The binder covers a surface of Corynebacterium dUTP diphosphatase made largely of loops and short stretches of strand, where a leucine and several prolines lie among polar side chains.

Target sequence: MKILFTLDDGATAPTRAHSTDAGLDLYSLQSATIPPGGRELVSTGVHVSIPPGYVGLICPRSGLAHKQGLTVLNAPGIIDAGYTGGIKVNLHNADYLPQHVDTGDRIAQLVITPIADAHLVQVGTQEATERGDNGHGSTGR

Starting design, a minibinder of 65 residues: DDDEIDEYDYRVLRKFLKEIQRRKGYKYYDFDDEEILKRKIRSFYFYAKKSGKSVEELAREFLRQ

Modelled complex:
């Protein structure tokens, strides 16, 4: 499917490193130094037009999380259909030492996925199922 | 590419980060990998500038914790 996008001045277009990757790399539009245990909201300069029935998910990059302890605080970040504002990434530094990102660094990935058209209907009583209300204890999860 | 860190500050930060790895035993630090070490030196350097402190002053604070 095609997702239309625009870029602010100086922004880098999202890229897919491999044709089979689920995510599109998002690049920082700015430099930022993030204190130990701190957070920083970093602009990408990317604006997307997600169609109805889909959501954009702002996910951490595994390399940043594993090697540097840099993640997305509200992962996954939600980009609703119809949102055309600039995508921002709420970076969280989980490390004891400070982190720095430069303009043009890959700081997150964007995953586009279908969502259910869920309509909740309130009822007075739930029908019995094999799972019932035993979700936490019955499966060993 | 990136701002060049003065050679003295680089040596101070390199020694400091090796000591932190030794003391704290952080499982994600592989400062024998030169690229990982260089990135962390740069991160600390920018943090020192943001904090208005010398690299020595800031390193000392981290070693006391």
């Amino acid at each position: 499917m095609k997702i239309l996008f625009t870029l602010d001045d100086g922004a880098t277009a999202p890229t897919r490193a491999h044709s089979t990757d689920a995510g599109l790399d998002l690049y920082s539009l700015q430099s930022a130094t993030i204190p130990p245990g701190g957070r920083e909201l970093v602009s990408t300069g990317v604006h997307v037009s997600i169609p109805p029935g889909y959501v954009g998910l702002i996910c951490p990059r595994s390399g940043l999380a594993h090697k540097q302890g840099l993640t997305v605080l509200n992962a996954p970040g939600i980009i609703d259909a119809g949102y055309t504002g600039g995508i921002k990434v709420n970076l969280h530094n989980a490390d004891y030492l400070p982190q720095h990102v430069d303009t043009g660094d890959r700081i997150a990935q964007l995953v586009i996925t279908p969502i259910a058209d869920a309509h909740l209907v309130q009822v007075g009583t739930q029908e019995a199922t094999e799972r019932g209300d035993n979700g936490h204890g019955s499966t060993g999860r | 590419d990136d701002d060049e860190i003065d050679e003295y500050d680089y040596r101070v930060l390199r020694k400091f980060l090796k000591e932190i790895q030794r003391r704290k035993g952080y499982k994600y630090y592989d400062f024998d990998d030169e690229e990982i070490l260089k990135r962390k030196i740069r991160s600390f350097y920018f943090y020192a500038k943001k904090s208005g402190k010398s690299v020595e002053e800031l390193a000392r604070e981290f070693l006391r914790q």

The target loop from D95 to P98 forms the middle of the site, with T33, P35 and P36 alongside and Q99, H100 and D102 following it. The binder meets this surface mainly through its second helix, with further contacts from its first and third helices and a connecting loop. All structures and binding outcomes here are computed predictions, not measurements. Each step starts from the best design so far and is compared with it, and mutations always refer to the binder.

The first step is I20F+S43Q, and this variant is predicted to perform far worse than the starting design. Beforehand, binder I20 in the first helix rests on target L97, while S43 in the second lies against target Q99 and hydrogen-bonds to the H100 backbone. Afterward there is no reliable placement of the binder. The larger side chains may crowd the interface, but their effects cannot be separated.

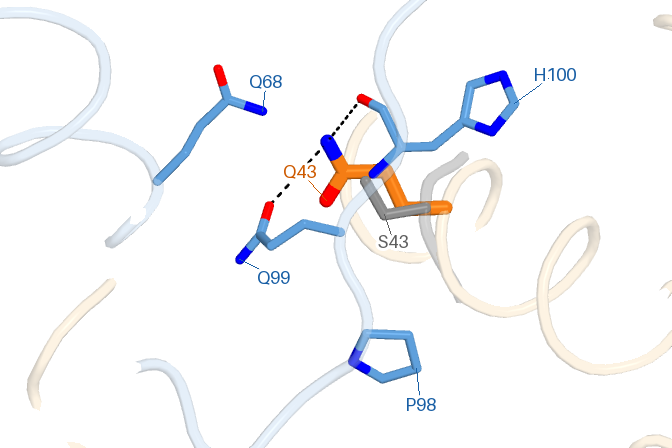
S43Q is shown near target Q68, P98, Q99 and H100, with the old side chain gray, the new one orange and target residues blue. Here and below, any dashes link polar atoms that lie close in one sampled model; the text follows the consensus of the predictions, so the two can differ.

For S43Y+F62W, the computed affinity declines sharply. Binder F62, in the third helix, originally fits against target P36, Y96, L97 and P98. Both it and the small S43 become bulkier, and the resulting complex is too uncertain to read contacts from. A shortage of room at one or both positions is a plausible cause.

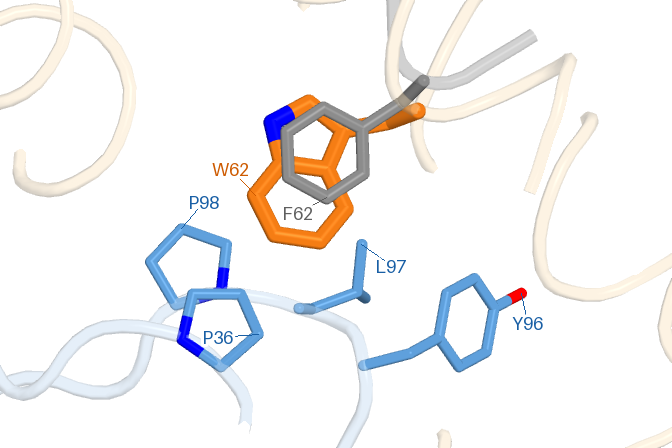
F62W is shown beside target P36, Y96, L97 and P98.

Modelled binding after K24H moves neither up nor down. The lysine in the binder's first helix leans on target Y96, whereas histidine makes no lasting contact. That interaction appears to contribute little, and the starting design stays in place.

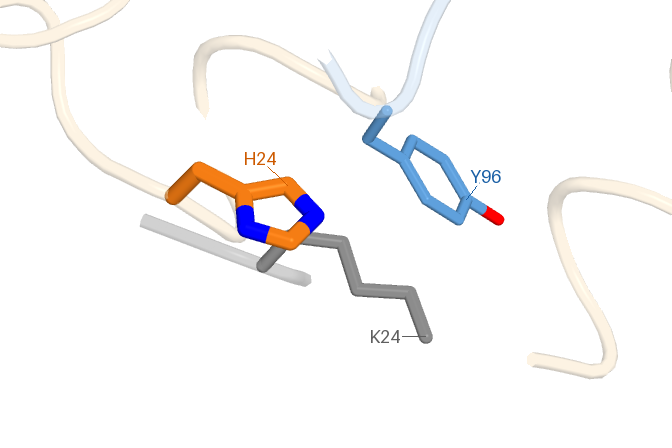
K24H is shown with target Y96.

R42A+F44V+Q65I is expected to weaken binding. In the binder's second helix, alanine removes the salt bridge from R42 to target D102, and valine hardly reaches target P98, which F44 covered. The terminal isoleucine settles against target Y96, and binder F16 picks up target L97, but these gains apparently do not cover the losses.

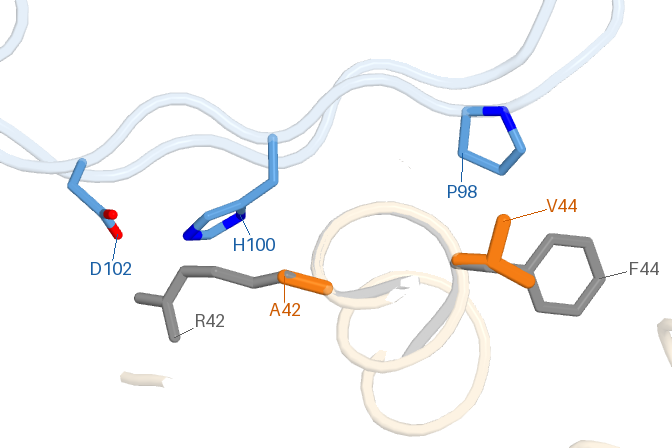
F44V and R42A are shown with target P98, H100 and D102.

Against the target, the F62S variant is predicted to perform far worse than the best design so far. Serine keeps none of the phenylalanine's contacts with target P36, Y96, L97 and P98, and the backbone hydrogen bond to Y96 goes too. Because this mutation comes alone, it is good evidence that F62 matters, probably by burying the nonpolar surface where these target loops meet.

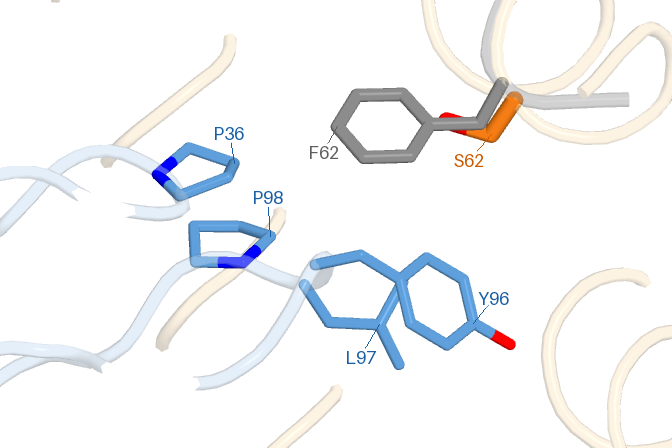
F62S is shown beside target P36, Y96, L97 and P98.

With F31M+R42N+F44W, predicted affinity falls steeply. Before the change, binder loop residue F31 only grazes target L97, R42 pairs with target D102, and F44 sits on target P98. The variant has no dependable bound arrangement, so the lost charge and the larger ring are only candidate explanations.

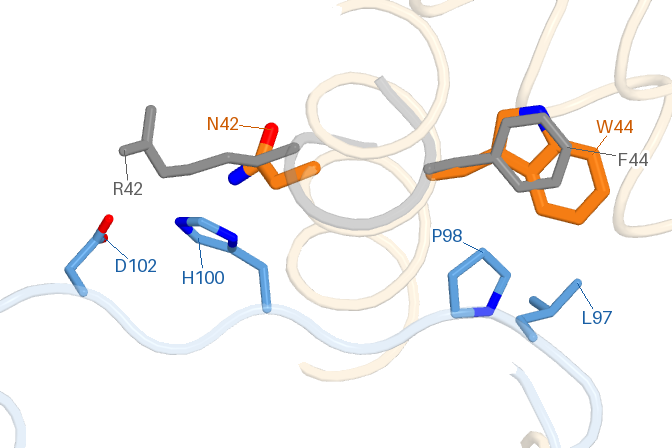
F44W and R42N are shown with target L97, P98, H100 and D102.

Per the model, binding moves downward after F46K. Lysine at this second-helix position still lies against target H100, and binder F16 and L17 gain contact with target L97. The contacts alone do not explain the decline, though a flat ring may suit the histidine better than a flexible, charged chain does.

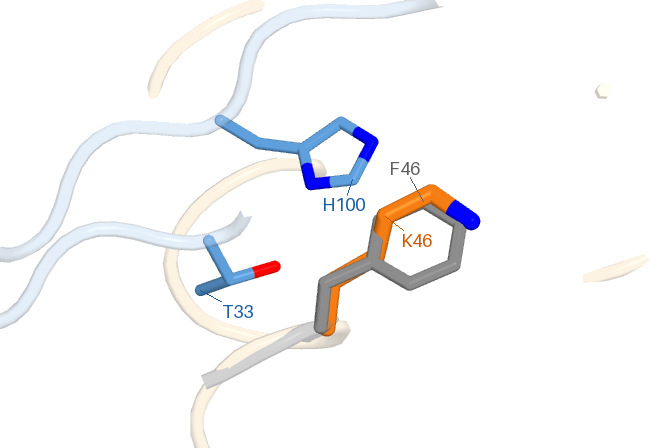
F46K is shown next to target T33 and H100.

Y28Q+K40Y is expected to improve binding, and both mutations are carried forward. In the second helix, Y40 replaces the lysine's salt bridge to target D95 with a hydrogen bond, keeps contact with target L97 and Q99, and bonds to the target K67 backbone. Binder R39 also comes to rest on target Q68. Loop position 28 merely shifts from brushing target K67 to brushing D95. A ring tipped with a hydroxyl seems suited to this mixed polar and nonpolar patch, although the step does not isolate K40Y.

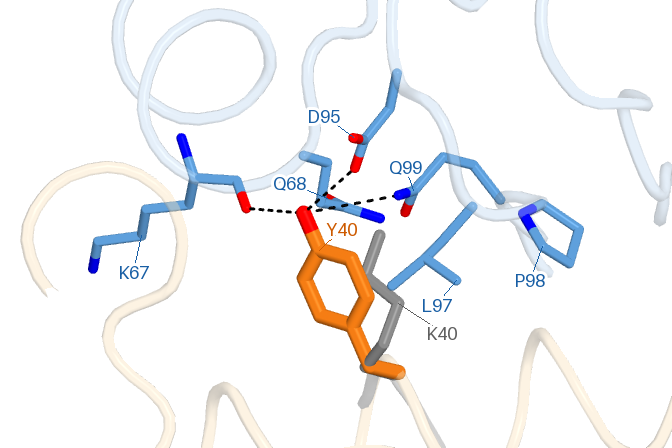
K40Y is shown among target K67, Q68, D95, L97 and Q99.

The I20Y variant is predicted to perform better than the best design so far, and it is kept. In the current design, binder I20 only skims target Y96 and L97, while tyrosine lies properly against L97. Its longer reach probably closes a gap. Position 20 can therefore hold a ring, at least here, even though I20F was part of an unfavorable pair.

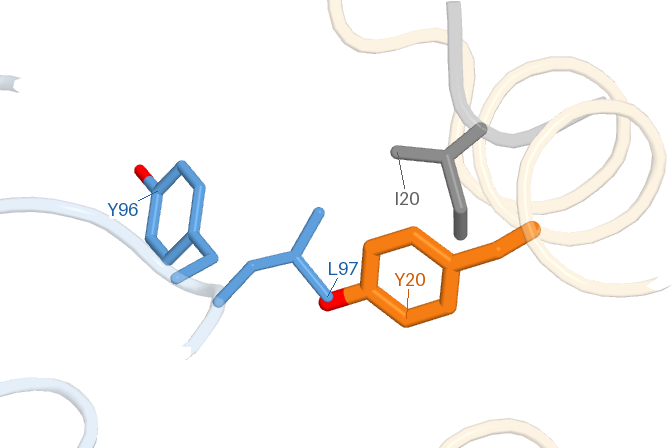
I20Y is shown with target Y96 and L97.

For L17I+Y29W+F31M, the computed affinity declines. Binder loop residue Y29 hydrogen-bonds to target D95 and lies across D95 and L97; tryptophan gives this up for a glancing contact with target H66. Binder position 17 stays on L97, M31 has no stable partner, and Y40 loses its bond to target Q99. Losing the Y29 interactions is a likely cause, despite some new packing from the first helix.

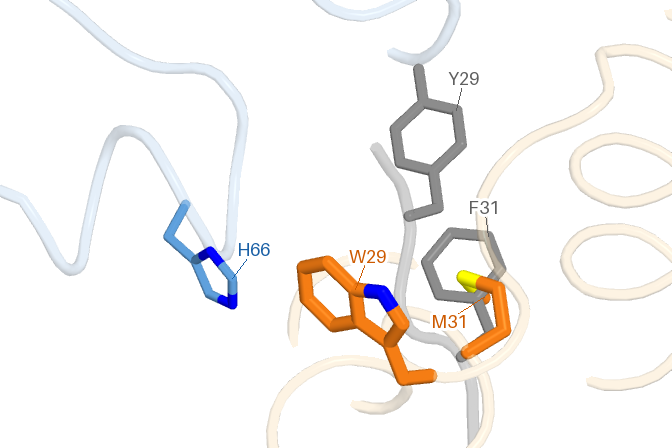
Y29W and F31M are shown with target H66, the old binder laid onto the new pose.

After Y26F+R39Q, modelled binding moves downward. Binder loop position 26 still touches target Y96, and Q39 stays on target Q68 while adding a hydrogen bond to the H100 backbone. Binder F46 loses target T33, but I36 and Y40 gain contacts with target K67. This exchange offers no clear reason for the result.

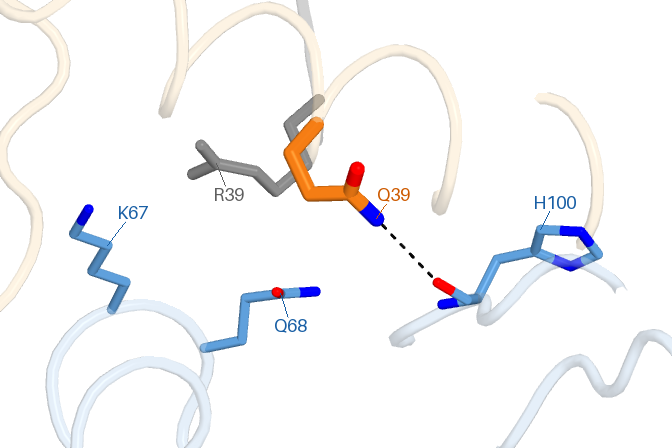
R39Q is shown near target K67, Q68 and H100.

R23E is expected to leave binding as is. Neither side chain at this first-helix position holds a contact with the target, which may be why reversing the charge is tolerated. Binder F31 moves onto target L97 without evident benefit, and the mutation is not kept.

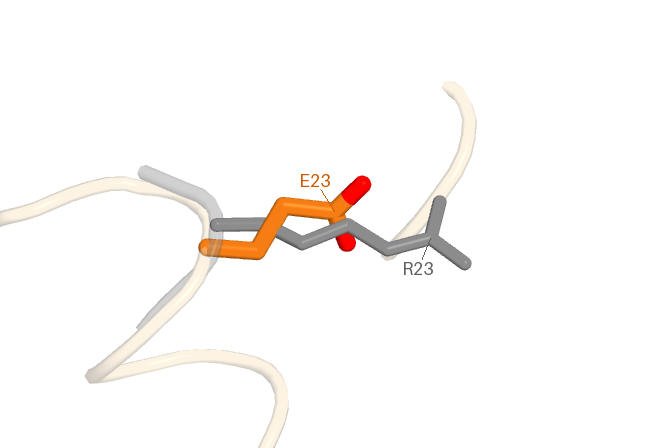
R23E is shown with no target residue near enough to draw.

The Q28Y+S51T variant performs worse in the prediction than the best design so far. Restoring tyrosine to the binder loop turns a faint contact with target Y96 into a firmer one, and binder Y40 bonds to the target K67 backbone. Binder position 51 stays out of contact either way. These apparent gains leave the decline unexplained.

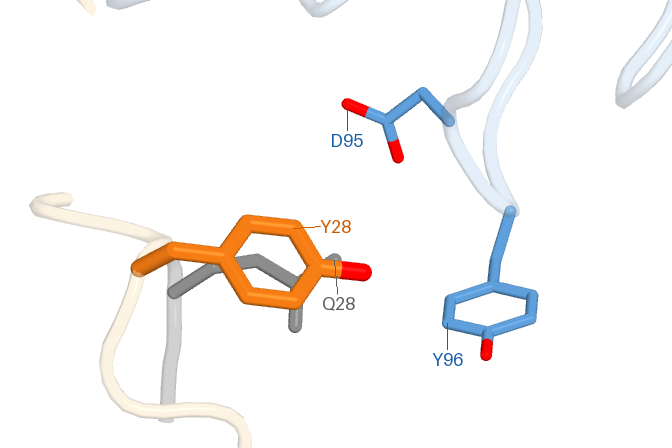
Q28Y is shown beside target D95 and Y96.

For Y47L+K50A+F62A, predicted affinity drops a long way. In the second helix, Y47 spans target T33, P35, P36 and P98, and leucine no longer reaches P36. The alanines remove the hydrogen bond from binder K50 to the target T33 backbone and all the packing of F62. Given the F62S result, losing that ring could account for much of the drop.

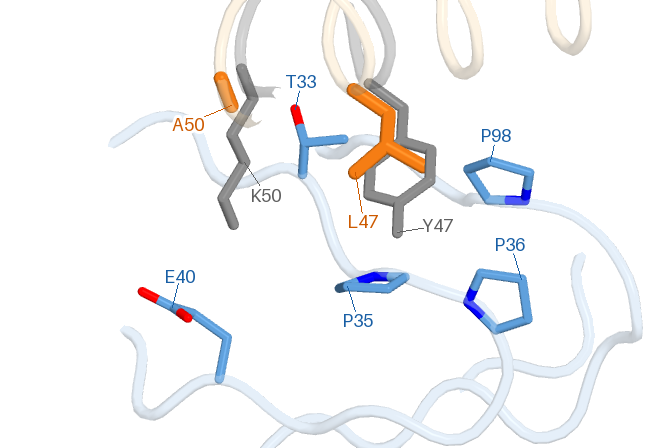
Y47L and K50A are shown with target T33, P35, P36, E40 and P98.

Computed binding after Y47F stays about level. Phenylalanine covers target T33, P35, P36 and P98 just as tyrosine does. Aromatic faces often pair well with prolines, and the ring appears to matter more here than the hydroxyl. The design retains Y47.

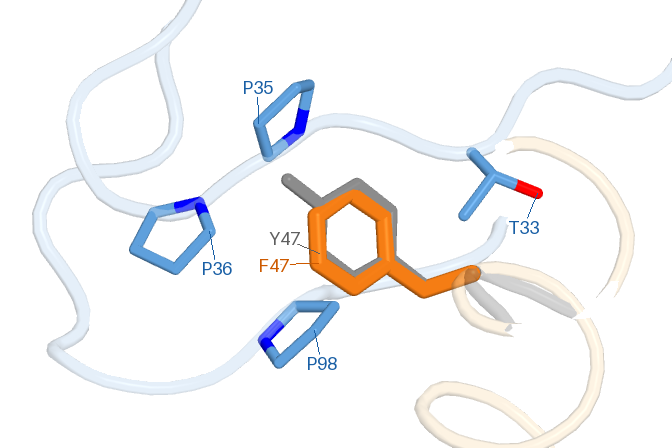
Y47F is shown against target T33, P35, P36 and P98.

E4V+K27P+F44T is expected to improve binding, and all three are carried forward. Binder loop positions 4 and 27 have no persistent target contact before or after, and T44 only grazes target P98, where F44 pressed on L97 and P98. The gains are elsewhere: binder F16 meets target L97, and binder Y29 and R39 bond to the backbones of target Y96 and K67, respectively. Some contacts from binder L17, Y40 and S43 disappear. Proline may stiffen the loop, or threonine may let the binder reseat, but no single mutation can be credited.

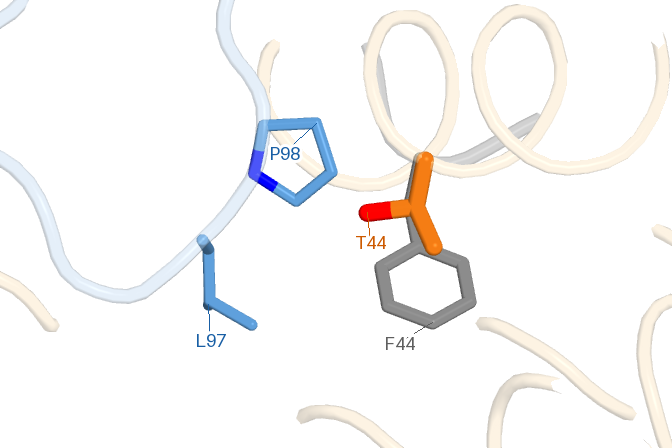
F44T is shown with target L97 and P98.

Against the target, T44Y+F46D+Y47L is predicted to perform far worse than the best design so far. Binder Y44 rests on target P98 and D46 hydrogen-bonds to target T33 and H100, but L47 misses target P36. Binder Y26 and Y29 also lose interactions with target Y96 as Y20 and P27 take it up. The new bonds may be poor compensation for removing neighboring aromatic rings.

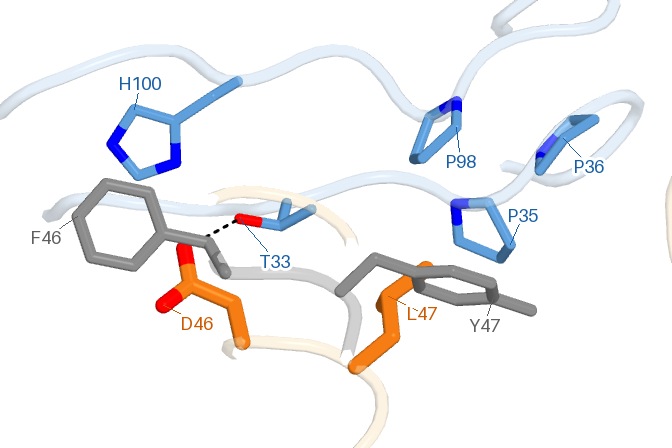
Y47L and F46D are shown with target T33, P35, P36, P98 and H100.

With Y26R+F46N+K50T, the modelled affinity declines. Binder R26 stays on target Y96, and N46 touches target T33 and bonds to H100. T50, however, loses the lysine's bond to the target T33 backbone and its salt bridge with target E40, and binder R42 parts from target D102. The lost charge pairs may contribute, as may the missing ring at position 46.

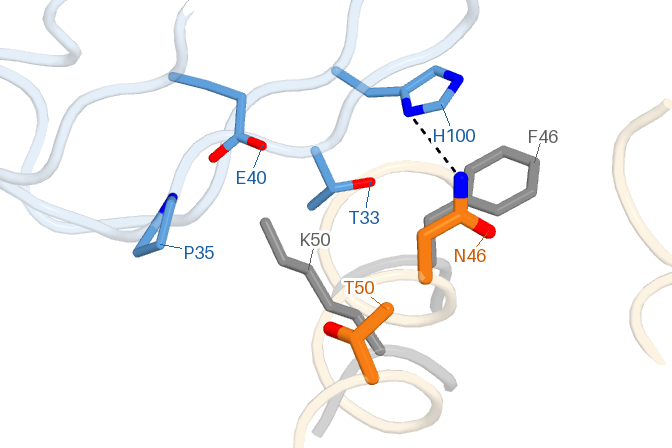
F46N and K50T are shown with target T33, P35, E40 and H100.

Per the model, binding after F16A+Y20D+Y26N moves far downward. Binder F16 and Y20 both cover target L97; alanine loses contact, and aspartate turns to hydrogen-bond with target Y96, which N26 now scarcely reaches. Hydrogen bonds from binder Y29, R39 and Y40 are lost too. Binder L17 moves onto L97, but apparently cannot replace the aromatic cover.

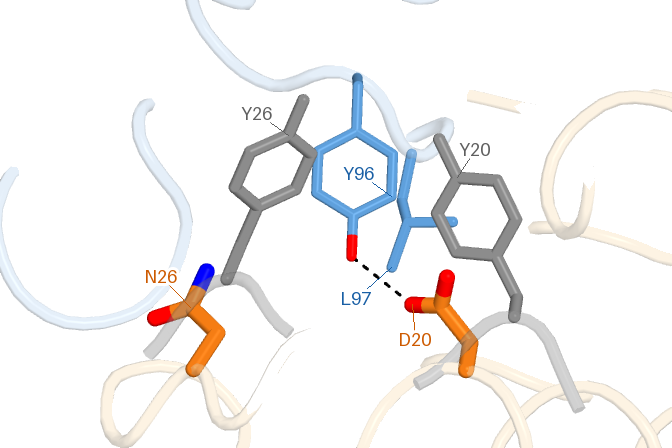
Y20D and Y26N are shown beside target Y96 and L97.

The best design overall carries E4V+I20Y+K27P+Y28Q+K40Y+F44T. It is predicted to bind far better than the starting design, and its interface is modelled with confidence.

Final sequence: DDDVIDEYDYRVLRKFLKEYQRRKGYPQYDFDDEEILKRYIRSTYFYAKKSGKSVEELAREFLRQ

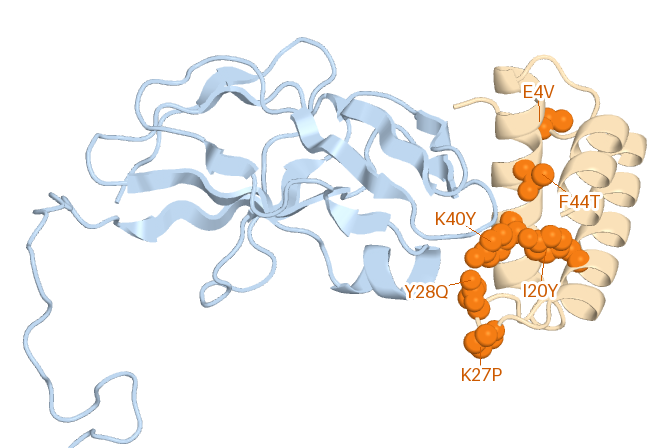
The whole final complex is shown with the target pale blue, the binder pale orange and side chains that differ from the start as orange spheres.

The predictions favor aromatic cover over the target's leucine and prolines. Binder F16, Y20, Y29 and Y40 gather around target L97, while F62 spans target P36, L97 and P98. Binder position 47 takes either tyrosine or phenylalanine against the prolines, and F46 lies on target T33 and H100. Single mutations give the most direct support to F62, F46 and Y20.

Around that core, the favored design has matched polar partners. Binder Y29 and Y40 hydrogen-bond to target D95, and Y40 also to target Q99. Binder R39 reaches the target K67 backbone, while R42 and K50 pair with target D102 and E40, respectively. A small serine at binder position 43 fits close to target P98 through H100, and Q28, P27 and T44 are supported only as parts of the combinations that introduced them.

The predictions argue against trading the core rings for small or charged side chains, even when new hydrogen bonds appear. With less certainty, since these mutations came in groups, they also disfavor enlarging binder position 43, placing tryptophan at 29 or 44, and removing the positive charges at 39, 42 and 50.